Target, the N-terminal domain-containing protein of a PadR-type transcription regulator from Candidatus Izimaplasma: MKQFTKQIKKGLLELVILKLLNDEDLYGYSLIQKVKEKSNNSLDIKDGTLYPILYRLEDSNMIESYWEQIDTTRSKPRKYYKITDNGKTGLNDMLDEYLEISKGINLILNSEVNNNDL
Starting binder, a 94-residue minibinder: SELEDRLAPETARILVRKHARRILRAESHEEIDRQLREIFLALEDNEVDTDDPEEQAKQAAIAAALKSLKYAFFELAPLDTLKRKARRLIKAAQ

Here is the predicted structure of the unmutated complex.
């Protein structure tokens, strides 16, 4: 695995997962599938990456979990994750910070100093 | 550091065995959940990339055993089933 890719993903995956849970309650497998689907296959996360993120988000009270109510038409219960009100506030703050930092980074990376002077 | 990188795989295996052994004594799914958390965090905290085929095989064995235990836990499998899978994880982490 490329070291740079690993470092970039660590902080951004918390934002991504929290955003997805703001849209709907999800369980672990569905989270992995949603990340892959919504990123157009650009992000492919594994259990070893996902669950530490979920545990940290739970420990910070940004998400909570519950077991799916078992009914007779289902074979397996699921542990779902749900964003909390604290998590919604945190998501908004993280998104604002990401967008502001991303703009700054893009100004530098896409700098066309000589071209912009034309 | 290079010393921390050389010791991290053994540290991870020690911690995985420690918490998996606590699963063998657990009396509730909540106790097992707490130990699973510690196992996942220990593996993250001690993660190192390696080209060593022997180390890669050990890490793959732990990952497979942990995956089997995790899926059984999230299906609310009986404690005996979870403990059997924890024994397999301990063996993989030797």
């Amino acid at each position: 695995m490329k070291q740079f890719t690993k470092q970039i993903k660590k902080g951004l995956l918390e934002l991504v997962i929290l955003k997805l849970l703001n849209d709907e309650d999800l369980y672990g497998y569905s989270l992995i599938q949603k990340v892959k689907e919504k990123s157009n296959n650009s992000l492919d996360i594994k259990d070893g990456t996902l669950y530490p993120i979920l545990y940290r988000l739970e420990d910070s009270n940004m998400i909570e979990s519950y077991w799916e109510q078992i009914d007779t038409t289902r074979s397996k219960p699921r542990k779902y994750y749900k964003i909390t009100d604290n998590g919604k506030t945190g998501l908004n703050d993280m998104l604002d910070e990401y967008l502001e930092i991303s703009k700054g980074i893009n100004l530098i990376l896409n700098s066309e100093v000589n071209n912009n002077d034309l | 550091s290079e010393l921390e990188d050389r010791l991290a795989p053994e540290t991870a295996r020690i911690l995985v065995r420690k918490h998996a052994r606590r699963i063998l004594r657990a009396e509730s799914h909540e106790e097992i959940d707490r130990q699973l958390r510690e196992i996942f965090l220990a593996l993250e905290d001690n993660e190192v990339d390696t080209d060593d085929p022997e180390e890669q095989a050990k890490q793959a064995a732990i990952a497979a055993a942990l995956k089997s235990l995790k899926y059984a836990f999230f299906e609310l499998a009986p404690l005996d089933t979870l403990k059997r899978k924890a024994r397999r994880l301990i063996k993989a982490a030797q």

PadR proteins are transcription regulators that bind DNA. The site considered here combines several target surfaces. Helices supply Lys6, Lys10, Tyr29, Ile32, Asp47, Gly48, Tyr51, Pro52, Tyr55, Arg56, Glu58 and Asp59. Strands add Trp67, Lys79 and Tyr81, and loops add Met1, Lys76, Pro77 and Arg78. The site therefore offers aromatic rings and a proline, a cluster of positive charges, and a few acids, Asp47 among them.

Everything below is computed, structures and outcomes alike: a model judges how well each interface should hold, and nothing has been measured. The model cannot place the starting binder on the target with confidence, so its contacts are unknown. Substitutions are made on the best design so far, called the working design, and each variant is compared with it.

The first variant combines Leu36Asn and Glu44Leu, both on the binder's helix 2, with Leu76Val in the loop after helix 3. Predicted binding is weaker, and the working design stays as it is. Neither the old nor the new side chains have a reliable placement, so there are no contacts from which to explain the drop. Nor can the three substitutions be separated: one may do all the harm, or they may share it.

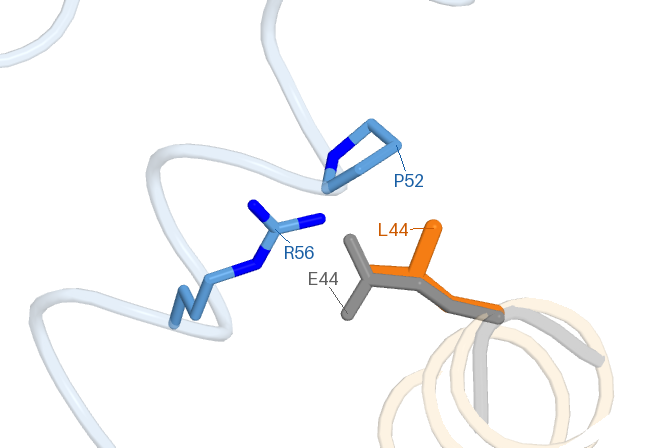
Glu44Leu on the binder, with the old side chain in gray, the new one in orange, and the target's Pro52 and Arg56 in blue; the old binder is laid onto the new pose. Dashes in these pictures mark polar contacts in a single prediction; the text counts only contacts that most of the models share.

Phe40Tyr changes a residue on binder helix 2, and it is predicted to improve binding. It joins the working design. The contacts of the old Phe40 are not known, but Tyr40 has a clear place, lying against the target's Asp47, Gly48, Tyr51, Pro52 and Tyr55. An aromatic ring suits a surface rich in rings and proline, and the added hydroxyl may be more at ease near polar Asp47. That is only an inference, since the earlier side chain cannot be seen for comparison.

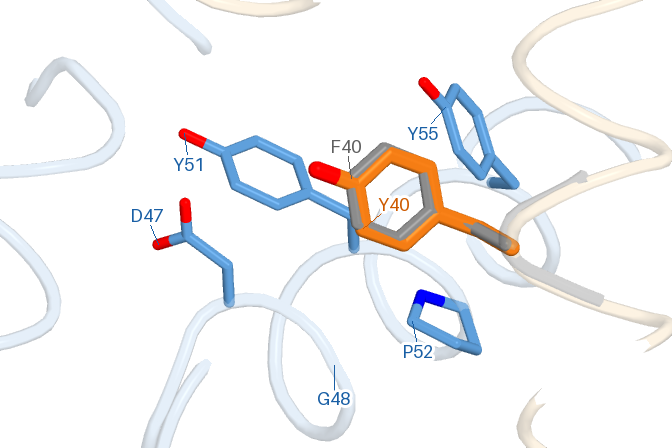
Phe40Tyr on the binder, with the target's Asp47, Gly48, Tyr51, Pro52 and Tyr55.

Glu10Leu replaces an acid with a greasy side chain on binder helix 1. It is predicted to be harmless, with binding about the same, and it is not carried forward. Neither Glu10 nor Leu10 holds any lasting contact with the target. A position away from the interface can probably change character without the target noticing.

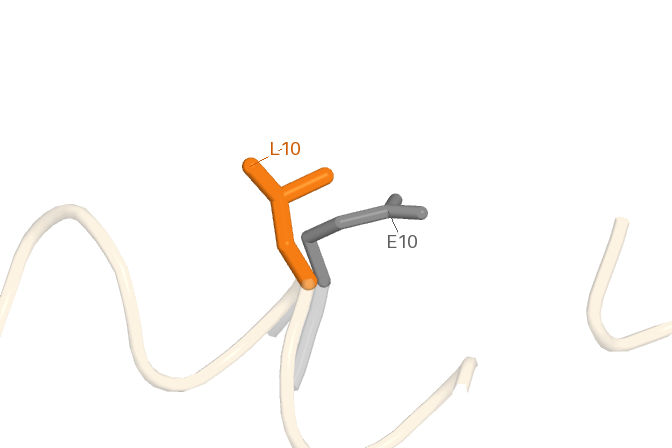
Glu10Leu on the binder, where no target residue is close enough to be drawn.

Asp33Ala removes an acid from binder helix 2. Predicted binding is far weaker, so Asp33 remains in the working design. Before the change, Asp33 makes only slight contact with the target's Tyr55 and Lys79; afterwards, the binder has no reliable placement. Losing a negative charge near a lysine is a plausible part of the cause, but so light a contact does not account for so large a drop.

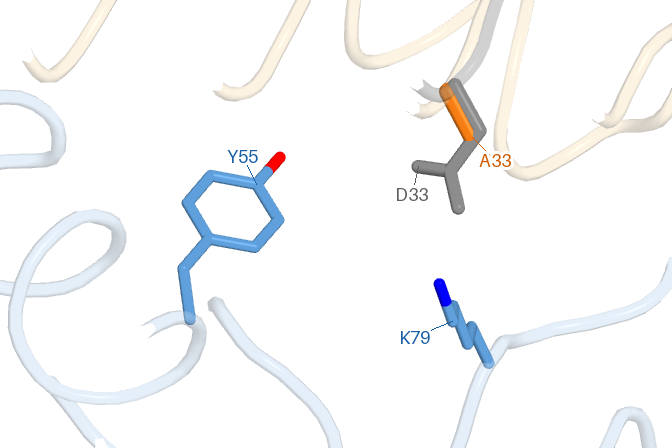
Asp33Ala on the binder, laid onto the earlier design's pose, with the target's Tyr55 and Lys79.

Glu44Met, also on binder helix 2, swaps an acid for a long, uncharged side chain. The substitution is predicted to impair binding, and the working design keeps Glu44. That glutamate rests against the target's Pro52 and forms a salt bridge with Arg56. Methionine could still offer bulk to the proline, but it has no charge with which to answer the arginine, which probably matters here. The contacts of Met44 itself cannot be read with confidence.

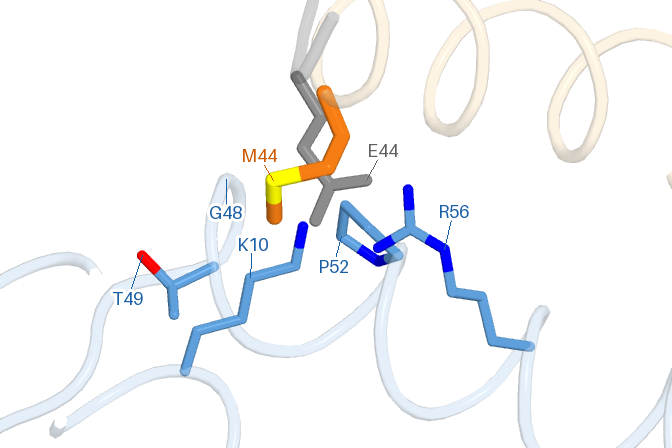
Glu44Met on the binder, with the target's Lys10, Gly48, Thr49, Pro52 and Arg56.

Asp33His returns to the acid near Tyr55 and Lys79, this time putting a ring in its place. It is predicted to be harmful, and Asp33 is kept. The variant has no dependable placement, so whatever His33 might touch is unknown. Like alanine, histidine lacks aspartate's negative charge, which is a reasonable though unproven explanation beside a lysine.

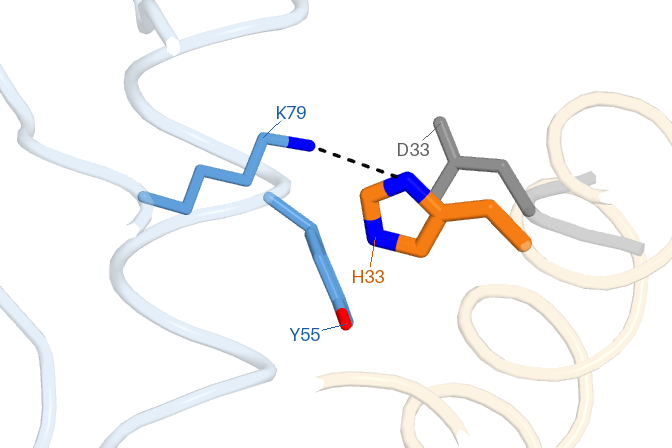
Asp33His on the binder, with the target's Tyr55 and Lys79.

Tyr71Ser and Phe74Trp on binder helix 3 are combined with Leu76Ala in the loop that follows. Together they weaken predicted binding, and none is carried forward. In the working design, Tyr71 lightly touches the target's Asp47, Phe74 lies against Tyr51 and Lys79, and Leu76 nestles against Trp67 and Pro77. None of the replacements has a reliable placement. Serine and alanine offer less surface than the side chains they replace, which may contribute, but the variant cannot show which substitution does the damage.

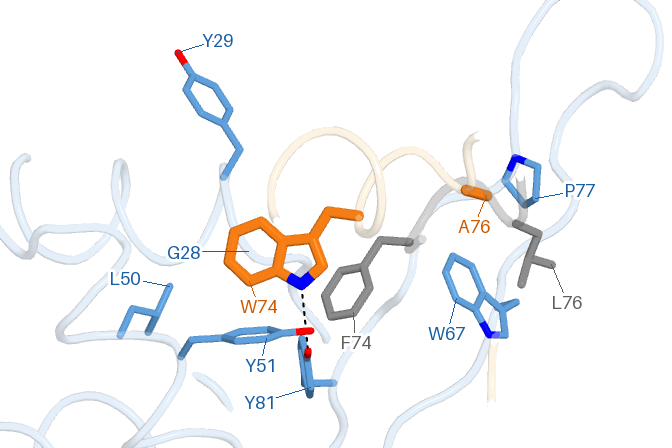
Phe74Trp and Leu76Ala on the binder, with the target's Gly28, Tyr29, Leu50, Tyr51, Trp67, Pro77 and Tyr81.

Glu75Leu exchanges an acid for a greasy side chain near the end of binder helix 3. Predicted binding is weaker, and Glu75 stays. This glutamate lies along the target's Lys76 and forms a salt bridge with it. Leucine cannot make that charge pairing, the likeliest reason for the loss, although the new side chain has no trustworthy placement.

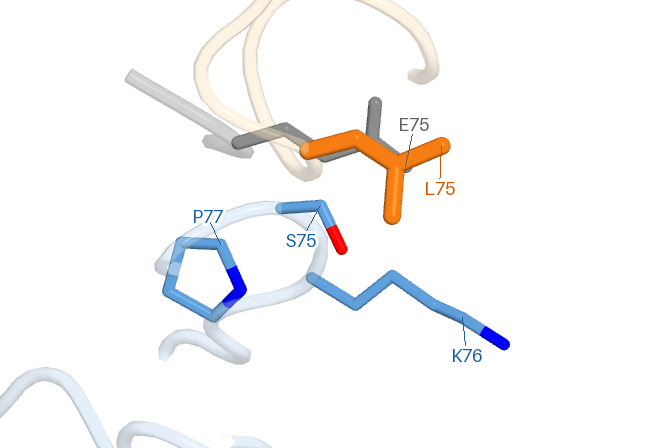
Glu75Leu on the binder, with the target's Ser75, Lys76 and Pro77.

Lys67Asn takes a positive charge off binder helix 3. It is predicted to impair binding and is not adopted. Both Lys67 and Asn67 only graze the target's Asp47. Around them, the binder's Tyr71 gains a hydrogen bond to Asp47 while Tyr40 loses its contact with that same residue. Removing a positive charge beside an acid may be unfavorable, but the rearrangement leaves the cause uncertain.

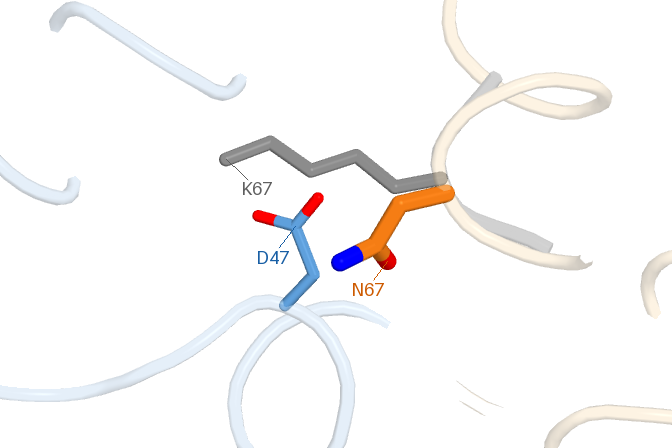
Lys67Asn on the binder, with the target's Asp47.

Phe74Asp puts a small acid where helix 3 of the binder carries a large ring. Predicted binding is far stronger, and Asp74 enters the working design. Phe74 lies against the target's Tyr51 and Lys79. Asp74 keeps contact with Lys79, and its backbone hydrogen-bonds to Trp67 and to the backbone of Lys79. Elsewhere, the binder's Lys67 settles against Asp47, Tyr71 hydrogen-bonds to Asp47, and Lys70 comes near Lys79, a pairing of like charges that should not help. A compact, polar residue probably fits this spot better than a bulky ring.

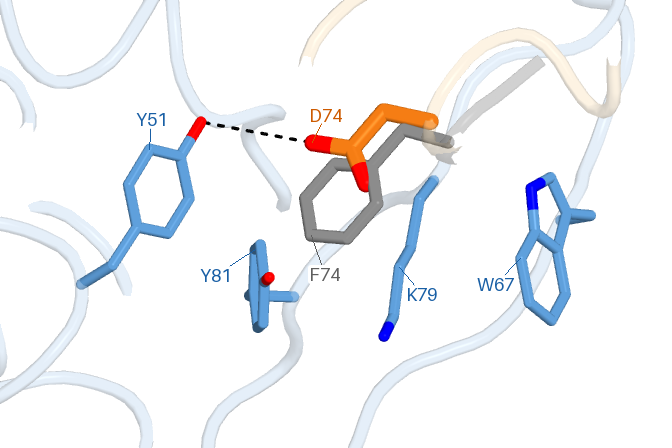
Phe74Asp on the binder, with the target's Tyr51, Trp67, Lys79 and Tyr81.

Lys70Phe introduces a ring on binder helix 3. Predicted binding becomes far weaker, and Lys70 is retained. Both side chains lie against the target's Tyr51, and the phenylalanine even removes the positive charge near Lys79. The trouble may therefore lie in the surroundings: the binder's Tyr71 loses its contacts with Asp47, and Asp74 loses its backbone hydrogen bond to Trp67. Two new contacts, a hydrogen bond from Tyr40 to Asp47 and a salt bridge from Glu75 to Arg78, do not make up for this.

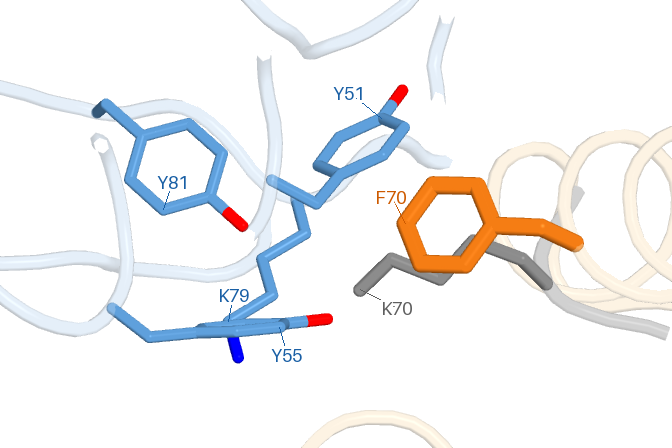
Lys70Phe on the binder, with the target's Tyr51, Tyr55, Lys79 and Tyr81.

Glu44Phe on binder helix 2 is joined by Asp74Arg and Glu75Asp on helix 3. This variant is predicted to be very harmful, and the working design is unchanged. Phe44 gains plenty of surface contact, with Lys10, Thr49, Pro52 and Arg56, plus a backbone hydrogen bond to Lys10, but gives up the salt bridge to Arg56. Nearby Asp45 picks up a salt bridge to that arginine, and Glu47 moves against Lys6. Arg74 keeps only a faint contact with Trp67, while Asp75 preserves the salt bridge to Lys76. Binder residues Lys67 and Tyr71 also lose their packing against Asp47. Placing a positive charge at position 74, near Lys79, is a plausible source of harm, but the three substitutions cannot be told apart.

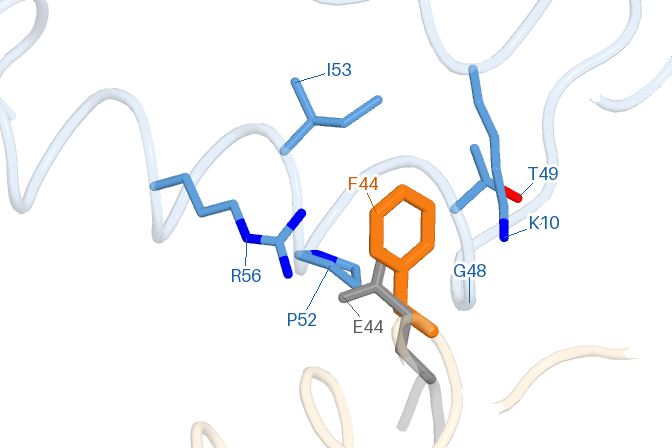
Glu44Phe on the binder, with the target's Lys10, Gly48, Thr49, Pro52, Ile53 and Arg56.

Tyr40Lys replaces the aromatic side chain on binder helix 2 with a charged, flexible one. Predicted binding is far weaker, so Tyr40 stays. The tyrosine lies against the target's Gly48, Tyr51, Pro52 and Tyr55; with lysine, the binder has no reliable placement. A lysine cannot offer an aromatic face to those rings and the proline, which is the probable reason.

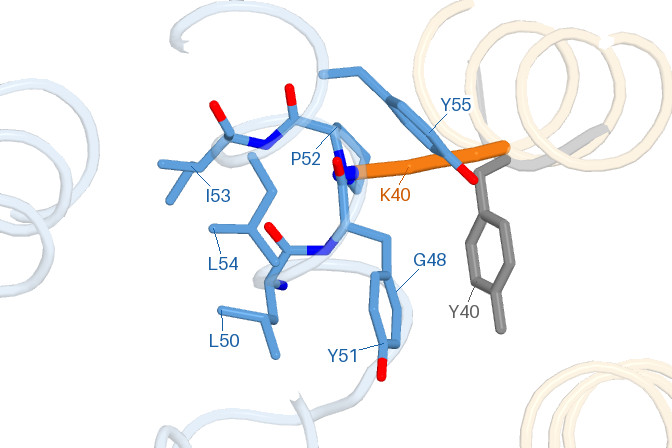
Tyr40Lys on the binder, laid onto the earlier design's pose, with the target's Gly48, Leu50, Tyr51, Pro52, Ile53, Leu54 and Tyr55.

Arg6Glu on binder helix 1 comes together with Tyr40Phe and Leu41Phe on helix 2. Predicted binding is stronger, and all three join the working design. Glu6, like Arg6 before it, has no lasting contact with the target. Phe40 covers the same residues as Tyr40, while Phe41 extends the reach of Leu41 from Pro52 to Tyr55 and Arg56. That larger aromatic surface may help, even though Asp33 loses a salt bridge with Lys79, but no substitution here is tested alone.

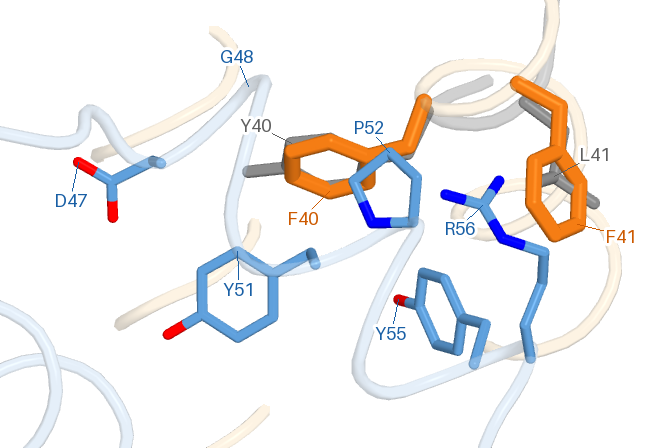
Tyr40Phe and Leu41Phe on the binder, with the target's Asp47, Gly48, Tyr51, Pro52, Tyr55 and Arg56.

Asp49Asn neutralizes an acid in the loop after binder helix 2. Binding is predicted to be essentially unchanged, and Asp49 is kept. Asp49 forms a salt bridge with the target's Lys6, and Asn49 has no steady contact at all. This particular charge pair seems to add little, perhaps because the binder's Glu47 can also answer Lys6.

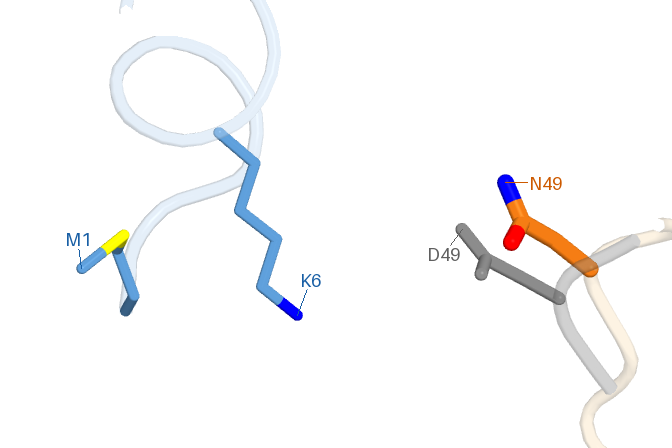
Asp49Asn on the binder, with the target's Met1 and Lys6.

Pro9Gln and Glu10Leu on binder helix 1 are combined with Asp74Asn on helix 3. The set is predicted to be harmless, leaving binding about level, and it is not adopted. Positions 9 and 10 stay clear of the target throughout. Asn74 keeps the backbone hydrogen bonds to Trp67 and Lys79 and the contact with Lys79, and adds a hydrogen bond to Tyr51. Asp33 regains its salt bridge with Lys79 and hydrogen-bonds to Tyr55, while Lys67 loses its packing against Asp47. A small polar side chain seems to serve at position 74 with or without a charge, though effects could cancel within the set.

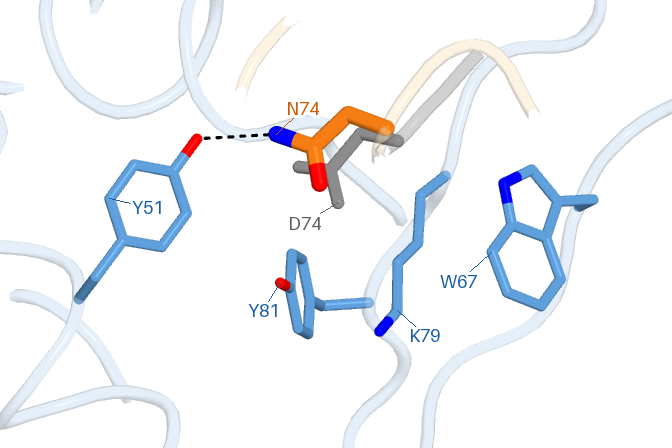
Asp74Asn on the binder, with the target's Tyr51, Trp67, Lys79 and Tyr81.

The best design overall is the one carrying Arg6Glu, Leu41Phe and Phe74Asp relative to the start, with position 40 back to phenylalanine. Its predicted binding is far stronger than the starting design's, and the model now places it with confidence: SELEDELAPETARILVRKHARRILRAESHEEIDRQLREIFFALEDNEVDTDDPEEQAKQAAIAAALKSLKYAFDELAPLDTLKRKARRLIKAAQ

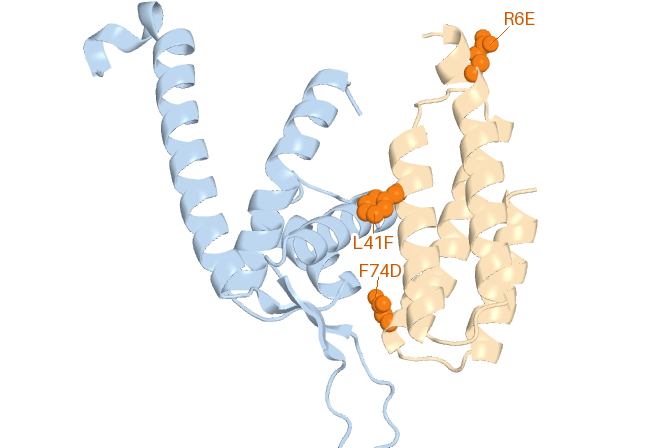
The whole final complex, with the target in pale blue, the binder in pale orange, and the side chains that differ from the start shown as orange spheres.

What the predictions favor is a binder that meets this target with two helices. On helix 2, position 40 needs an aromatic ring against Gly48, Tyr51, Pro52 and Tyr55; tyrosine and phenylalanine both serve, and lysine does not. Phenylalanine at 41 is promising beside it, though untested alone. Position 44 favors glutamate, which pairs with Arg56, over greasy replacements, and position 33 favors aspartate, for reasons its light contacts only partly explain.

On helix 3, position 74 wants a small polar residue near Trp67 and Lys79. A large ring is worse there, and arginine is a poor prospect, though tried only in company. Glutamate at 75 suits Lys76, while lysines at 67 and 70 are better kept. Tyr71, which meets Asp47, and Leu76, which covers Trp67 and Pro77, look worth preserving, but their evidence comes from a combined variant. Asp49 and the helix 1 positions tried leave more freedom. Above all, avoid trading the acids that face the target's positive residues for greasy side chains: at this site, extra contact surface does not reliably repay a lost charge pair.